The target is methylmalonyl-CoA epimerase from Actinomycetota.

Target sequence: MPALPHKIEGTFVSELAEYLIQLDHVGIAVSDLNTAIEFYQGTLGMVPIHQEENLEQQVVEVMLQPPGGGALIQLLAPLTSESEIAKFLDRNGVGVQQIAYRVSDVTAACAAARAAGIRVIYPNAKRGTNDSLINFLHPKDCGGVLIELVQVN

Starting minibinder sequence: SNYYTLYLEDEDYYLRVYLEDDDYDYFDDDDVFVIAKMYEKDGDEDEPVKVANGMFFEDNGKYYLTVGGDLYEFDDEDAYEEIVEEIKEAAAQ

A model of the two together, with the target as the first chain:
Amino acid sequence: MPALPHKIEGTFVSELAEYLIQLDHVGIAVSDLNTAIEFYQGTLGMVPIHQEENLEQQVVEVMLQPPGGGALIQLLAPLTSESEIAKFLDRNGVGVQQIAYRVSDVTAACAAARAAGIRVIYPNAKRGTNDSLINFLHPKDCGGVLIELVQVN
Amino acid sequence: SNYYTLYLEDEDYYLRVYLEDDDYDYFDDDDVFVIAKMYEKDGDEDEPVKVANGMFFEDNGKYYLTVGGDLYEFDDEDAYEEIVEEIKEAAAQ
């Protein structure tokens, strides 16, 4: 017979909120990157400041800075039909795919998220854009939204 | 049935514990989570009343269950894995 777990009384790990610094970016899945850049830059006045291909996930990312500063817009376009972004587009169409919160310590923030009953997608942080460390919170535990936690370099 | 029933020290509630595949396809891996659903013991057996969600997880070599705002710790990996194996056996039937 399995031994039952026992309740931990008293001290709880720091709340996830203590690790949050700011909204880092909103990730938007798009099918045509050039068309999306034309809208965000040409119509909304945002400035592309970084482009990167992620060959493991088969996507191209473009980071756009709003004219007033603040959180970035990340455009995500698939390089191939095998991309997770291509799969998102097939199910949902063009739209917001993620929001990303900048955190002081992604490993500690993930531990706090788990203790709060939030599924963390990867057991350990992964490398993200511009040599950042990232992990993700499962959308079913976050009100239907995929949340990225990002520790910048 | 595809779950294992777990009784904690709380006499008002019980848990149904599942293996749940991640139905969000952004990620390449087949992500499987060990989740818990908490139910009132005195509810209608034909329509059980779920009152909370939870999950099992590992962190730094320790094994936990969170549910209903509470945190529980397993004595060791073997205690945790025995429950996971019970769920796998229930799912295979």
């Amino acid at each position: 017979m399995p031994a039952l777990p026992h309740k931990i009384e008293g001290t709880f790990v720091s709340e996830l909120a203590e690790y949050l610094i700011q909204l880092d970016h909103v990730g938007i899945a798009v099918s045509d990157l050039n068309t999306a850049i034309e809208f965000y830059q040409g119509t909304l006045g945002m400035v592309p400041i970084h482009q990167e291909e992620n060959l493991e996930q088969q996507v191209v990312e473009v980071m756009l800075q709003p004219p007033g500063g603040g959180a970035l817009i990340q455009l995500l376009a698939p390089l191939t039909s095998e991309s997770e972004i291509a799969k998102f587009l097939d199910r949902n169409g063009v739209g917001v795919q993620q929001i990303a919160y900048r955190v002081s310590d992604v490993t500690a923030a993930c531990a706090a998220a788990r203790a709060a009953g939030i599924r963390v997608i990867y057991p350990n942080a992964k490398r993200g854009t511009n040599d950042s460390l990232i992990n993700f919170l499962h959308p079913k535990d976050c009100g239907g939204v995929l949340i990225e936690l990002v520790q910048v370099n | 049935s595809n779950y294992y029933t777990l009784y904690l020290e709380d006499e008002d509630y019980y848990l149904r514990v599942y293996l749940e595949d991640d139905d969000y396809d952004y990620f390449d891996d087949d992500d499987v989570f060990v989740i818990a659903k908490m139910y009132e013991k005195d509810g209608d057996e034909d329509e059980p009343v779920k009152v909370a969600n939870g999950m099992f997880f590992e962190d730094n070599g320790k094994y936990y269950l969170t549910v209903g705002g509470d945190l529980y710790e397993f004595d060791d990996e073997d205690a945790y894995e025995e429950i996971v194996e019970e769920i796998k056996e229930a799912a295979a039937q």

All structures and binding effects described here are computed, and only experiments could confirm them.

What does E73W, in the binder's sixth strand, do to the starting design?

Prediction: The mutation is predicted to be tolerated, with no clear gain, and the starting design remains the parent. Like the glutamate, Trp73 pairs its backbone with target His6 and touches target Ile8. It adds nonpolar contact with His6 but gives up another hydrogen bond to that residue.

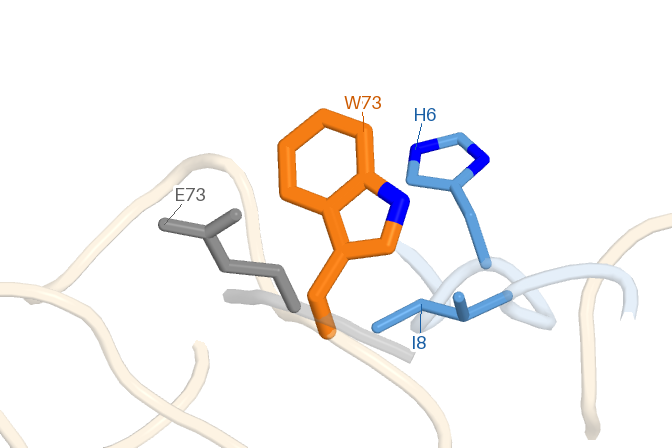
E73W beside target His6 and Ile8, with the old side chain gray, the new one orange and target residues blue. Here and below, any dashes link polar atoms that lie close in one sampled model; the text counts only contacts that most of the models share.

How does the parent respond to D25F+T66F+E73K?

Prediction: Predicted binding is weaker, and the design is set aside. In the parent, binder Asp25 forms a salt bridge with target Arg91, and binder Thr66 hydrogen-bonds to the backbone of target Ala115. Phenylalanine can do neither, while Lys73 reverses a charge beside target His6. The variant cannot be placed reliably, and no single mutation can be blamed.

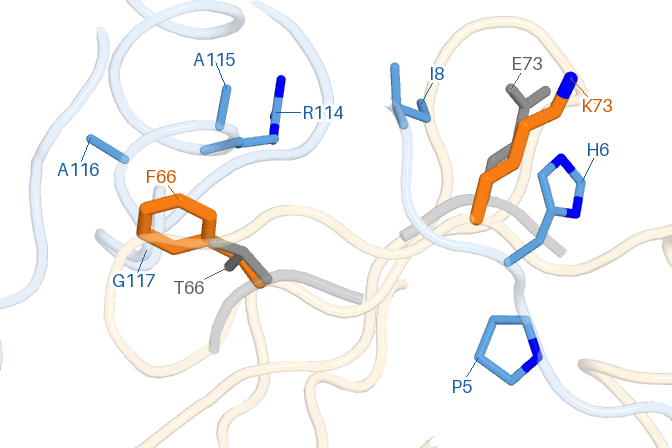
E73K and T66F overlaid on the parent's pose, near target His6, Ile8, Arg114 and Ala115.

What about L6E+D70G+L71M, in the first and sixth strands?

Prediction: This combination is predicted to be harmful and is dropped. The parent's Leu6 rests against target Leu4, its Asp70 forms a salt bridge with target Lys7, and its Leu71 lies along target Ile8. Glycine removes the charge pairing and glutamate suits a leucine neighbor poorly, but with an uncertain binding position these explanations remain guesses.

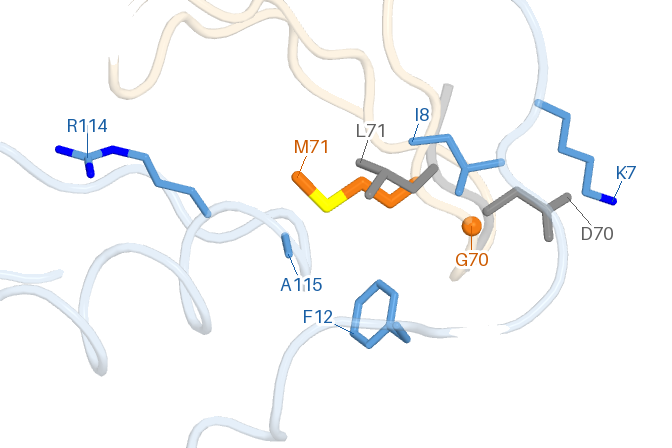
L71M and D70G overlaid on the parent's pose, near target Lys7, Ile8 and Arg114.

What follows from F57L, in the fourth strand?

Prediction: The swap is predicted to be harmless, leaving the parent in place. Binder Phe57 lies against target Arg114 and Ala115, whereas Leu57 meets target Tyr122 and Pro123 as the binder shifts. The smaller hydrophobic side chain seems to trade one patch for a comparable one.

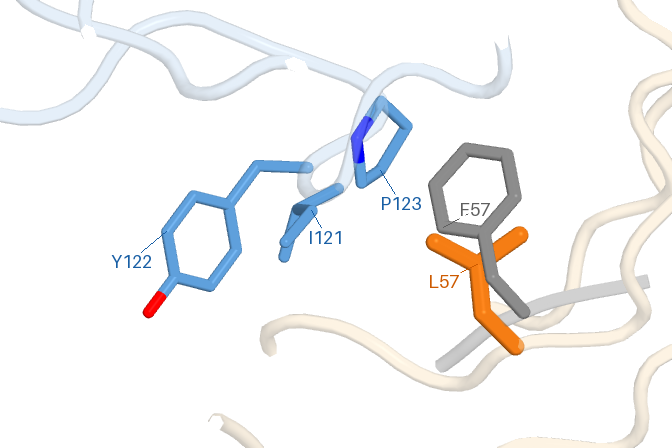
F57L near target Ile121, Tyr122 and Pro123, with the parent overlaid on the new pose.

How does E82K, in the binder's helix, fare?

Prediction: Predicted binding is weaker, so Glu82 stays. It touches target Pro2, and the lysine variant has no dependable placement. Added positive charge may be unwelcome near the target's amino terminus, though the proline contact alone does not explain the loss.

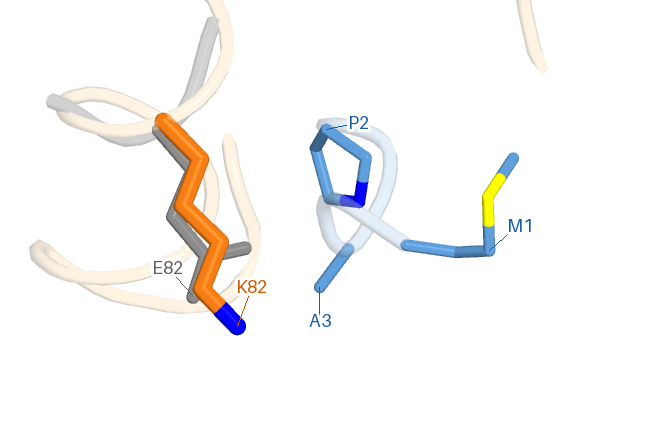
E82K overlaid on the parent's pose, near target Met1, Pro2 and Ala3.

What is the effect of F33L+T66Q+Y72F, spread over three strands?

Prediction: The set is predicted to be highly advantageous and becomes the new parent. Binder Leu33 retains the contacts with target Arg119 and His138, and binder Phe72 those with target Pro5, His6 and Lys7. Where Thr66 bonded to the backbone of target Ala115, the longer Gln66 hydrogen-bonds to target Arg114 and the Val120 backbone, and also touches Arg119. That reach is a plausible source of the gain, but the binder also shifts, and none of these mutations is tested alone.

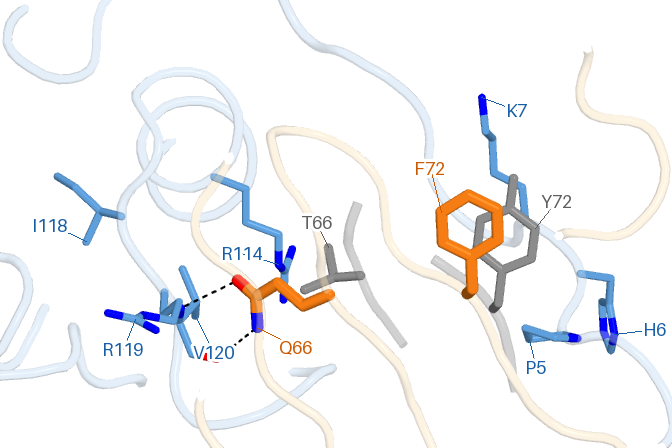
T66Q and Y72F near target Pro5, His6, Lys7, Arg114, Arg119 and Val120, with the old binder overlaid on the new pose.

What does D23Y+Y26D+L33D do to this parent?

Prediction: These mutations are predicted to be severely damaging and are discarded. Binder Asp23 has no consistent partner here, but Tyr26 nestles among target Phe88, Gln97, Pro139 and Leu146, and Leu33 rests on target Arg119 and His138. No trustworthy complex emerges. Putting a small, charged aspartate into the largely greasy Tyr26 site is a likely cost, though the effects cannot be separated.

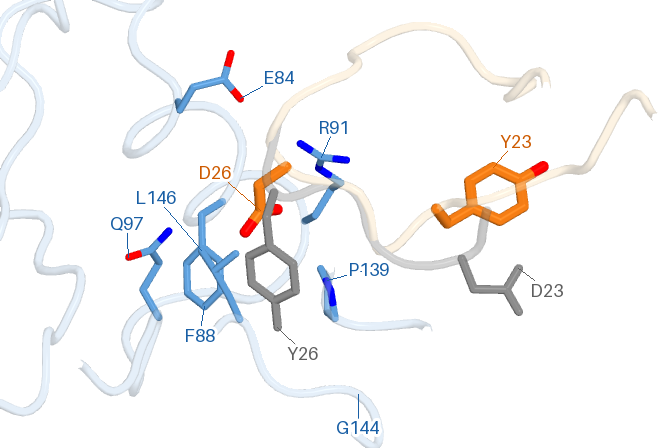
Y26D and D23Y, shown with target Glu84, Phe88, Arg91, Gln97, Pro139 and Leu146.

How does the loop mutation D22N turn out?

Prediction: Predicted binding is much weaker, and the parent is retained. Binder Asp22 only grazes target His138 and Lys140, yet the asparagine variant has no well-defined position on the target. Such light contacts do not explain so large a drop.

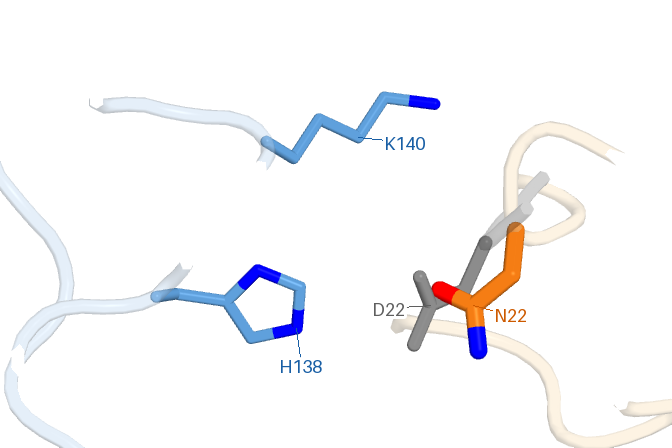
D22N overlaid on the parent's pose, near target His138 and Lys140.

What happens with N53W, in the fourth strand?

Prediction: Tryptophan is predicted to be harmful here and is not kept. Binder Asn53 hydrogen-bonds to target Asp141 and the Gly117 backbone while touching Arg119. Trp53 preserves only the Arg119 contact, and binder Asp25 loses its salt bridge with target Arg91. The site appears to value a compact polar group over bulk.

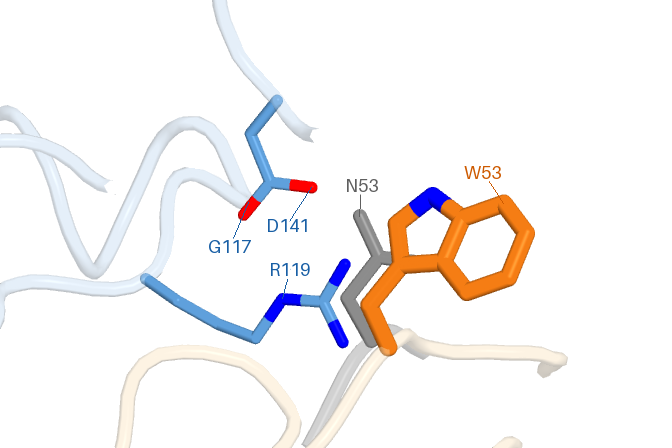
N53W beside target Gly117, Arg119 and Asp141.

And D29L, in a binder loop?

Prediction: The mutation is predicted to be very damaging, so Asp29 remains. The aspartate just brushes target Lys87, and the leucine variant cannot be positioned with confidence. Lost charge attraction or an altered loop shape could contribute, but the contact itself explains little.

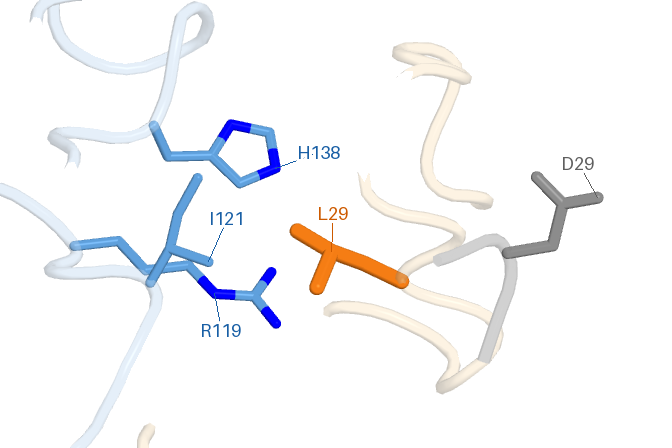
D29L, shown with target Arg119, Ile121 and His138.

How does L71H affect the parent?

Prediction: Predicted binding is far weaker, and Leu71 stays. This binder residue makes backbone hydrogen bonds with target Ile8 and Glu9 and sits against both of them and Pro123. The histidine variant's placement is unreliable, but a polar ring probably fits between isoleucine and proline less well than leucine does.

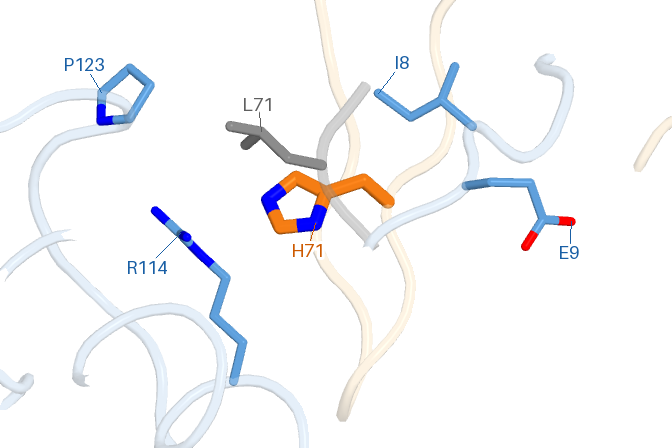
L71H near target Ile8, Glu9, Arg114 and Pro123.

What does E73W do in the parent carrying F33L+T66Q+Y72F?

Prediction: Here it is predicted to be helpful, and it joins the parent. Binder Trp73 again keeps the backbone pairing with target His6 and lies against His6 and Ile8. Binder Ala79 gains contact with target Ala3, while binder Glu11 loses a salt bridge to target Lys7. The broad ring may suit this surface, but similar contacts brought no gain earlier, so any benefit seems to depend on the rest of the design.

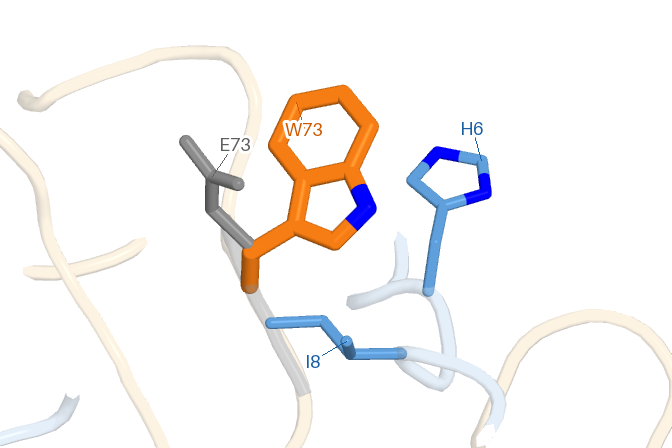
E73W beside target His6 and Ile8.

What comes of F57Y+L71E+E82Y?

Prediction: Predicted binding is weaker, and the parent stands. Binder Tyr57 and Tyr82 keep their predecessors' contacts with target Pro123 and Pro2, respectively. Binder Glu71 stays paired with target Ile8 but exchanges Pro123 for a salt bridge with target Arg114, and binder Gln66 loses its hydrogen bond to that arginine. The new bridge may not repay those losses, although the tyrosines could share the blame.

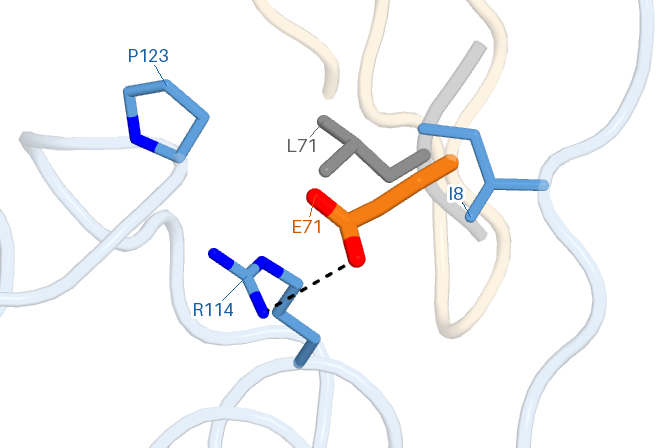
L71E near target Ile8, Arg114 and Pro123.

How does D22N fare in the parent that includes Trp73?

Prediction: This time the mutation is predicted to be advantageous, and it is carried forward. Binder Asp22 skims target Lys140, whereas Asn22 skims target His138. Nearby, binder Tyr26 gains contacts with target Lys87, Arg91 and Asn92, while binder Phe27 leaves target Ile121 and Phe136. The loop may settle differently, but the contacts at position 22 do not explain the reversal from the earlier result.

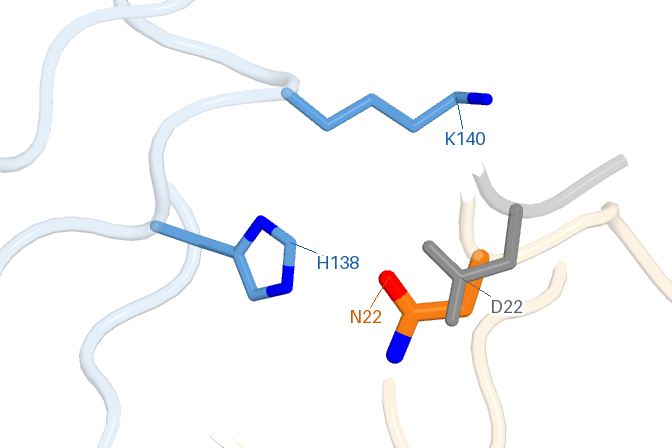
D22N near target His138 and Lys140.

What is the result of the loop mutation E9D?

Prediction: The shorter side chain is predicted to be tolerated, with binding about level, and is not adopted. Binder Asp9 keeps the backbone pairing with target Pro5 and the contact with target His6, adding a hydrogen bond to the latter. Either acid seems to serve, perhaps because the backbone pairing matters most.

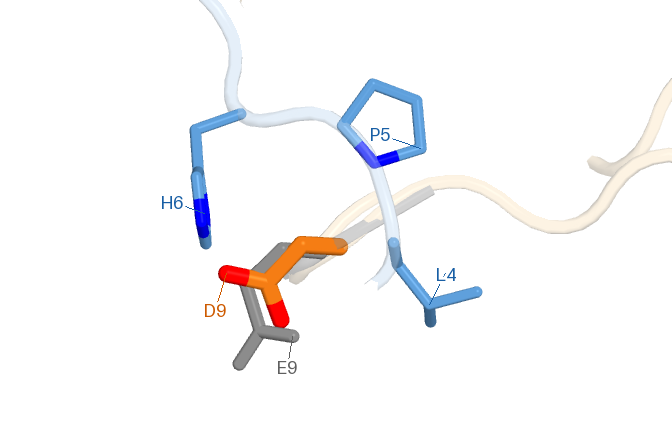
E9D beside target Leu4, Pro5 and His6.

The best design overall carries D22N+F33L+T66Q+Y72F+E73W. Its modelled interface is well defined, and its predicted binding is much stronger than that of the starting design.

Final sequence: SNYYTLYLEDEDYYLRVYLEDNDYDYFDDDDVLVIAKMYEKDGDEDEPVKVANGMFFEDNGKYYLQVGGDLFWFDDEDAYEEIVEEIKEAAAQ

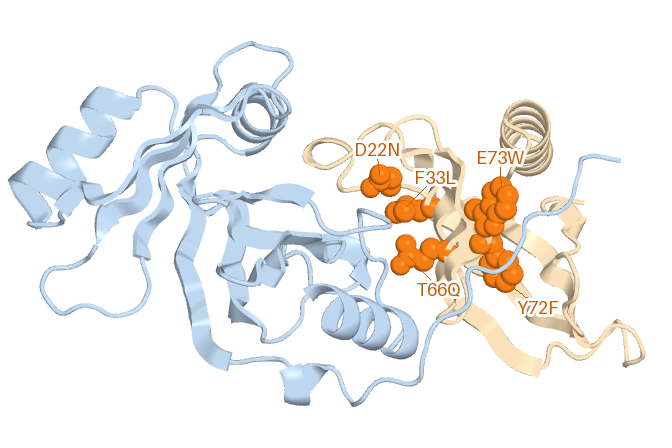
The whole final complex, with the target pale blue, the binder pale orange and side chains that differ from the start as orange spheres.

The predictions favor a binder that pairs its backbone with target Pro5, His6 and Ile8, through positions 9, 73 and 71, and covers that stretch with hydrophobic side chains: Leu71, Phe72 and, in the improved design, Trp73. Around target Arg114 to Val120 and Asp141, they favor hydrogen-bonding amides, namely Asn53 and probably Gln66, with Leu33 against target Arg119 and His138. Binder Tyr26 and Phe27 supply aromatic rings near target Phe88, and position 57 seems to need a hydrophobic group near target Pro123.

Acidic binder residues complement the target's positive charges, with Asp25 facing Arg91, Asp29 facing Lys87 and Asp70 facing Lys7. The predictions argue against a polar residue at binder position 71, tryptophan at 53, leucine at 29, lysine at 82 and, less certainly, aspartate at 26 or 33. Asn22 is favored only in the design that already has Trp73, so each mutation is best judged in the sequence that will carry it.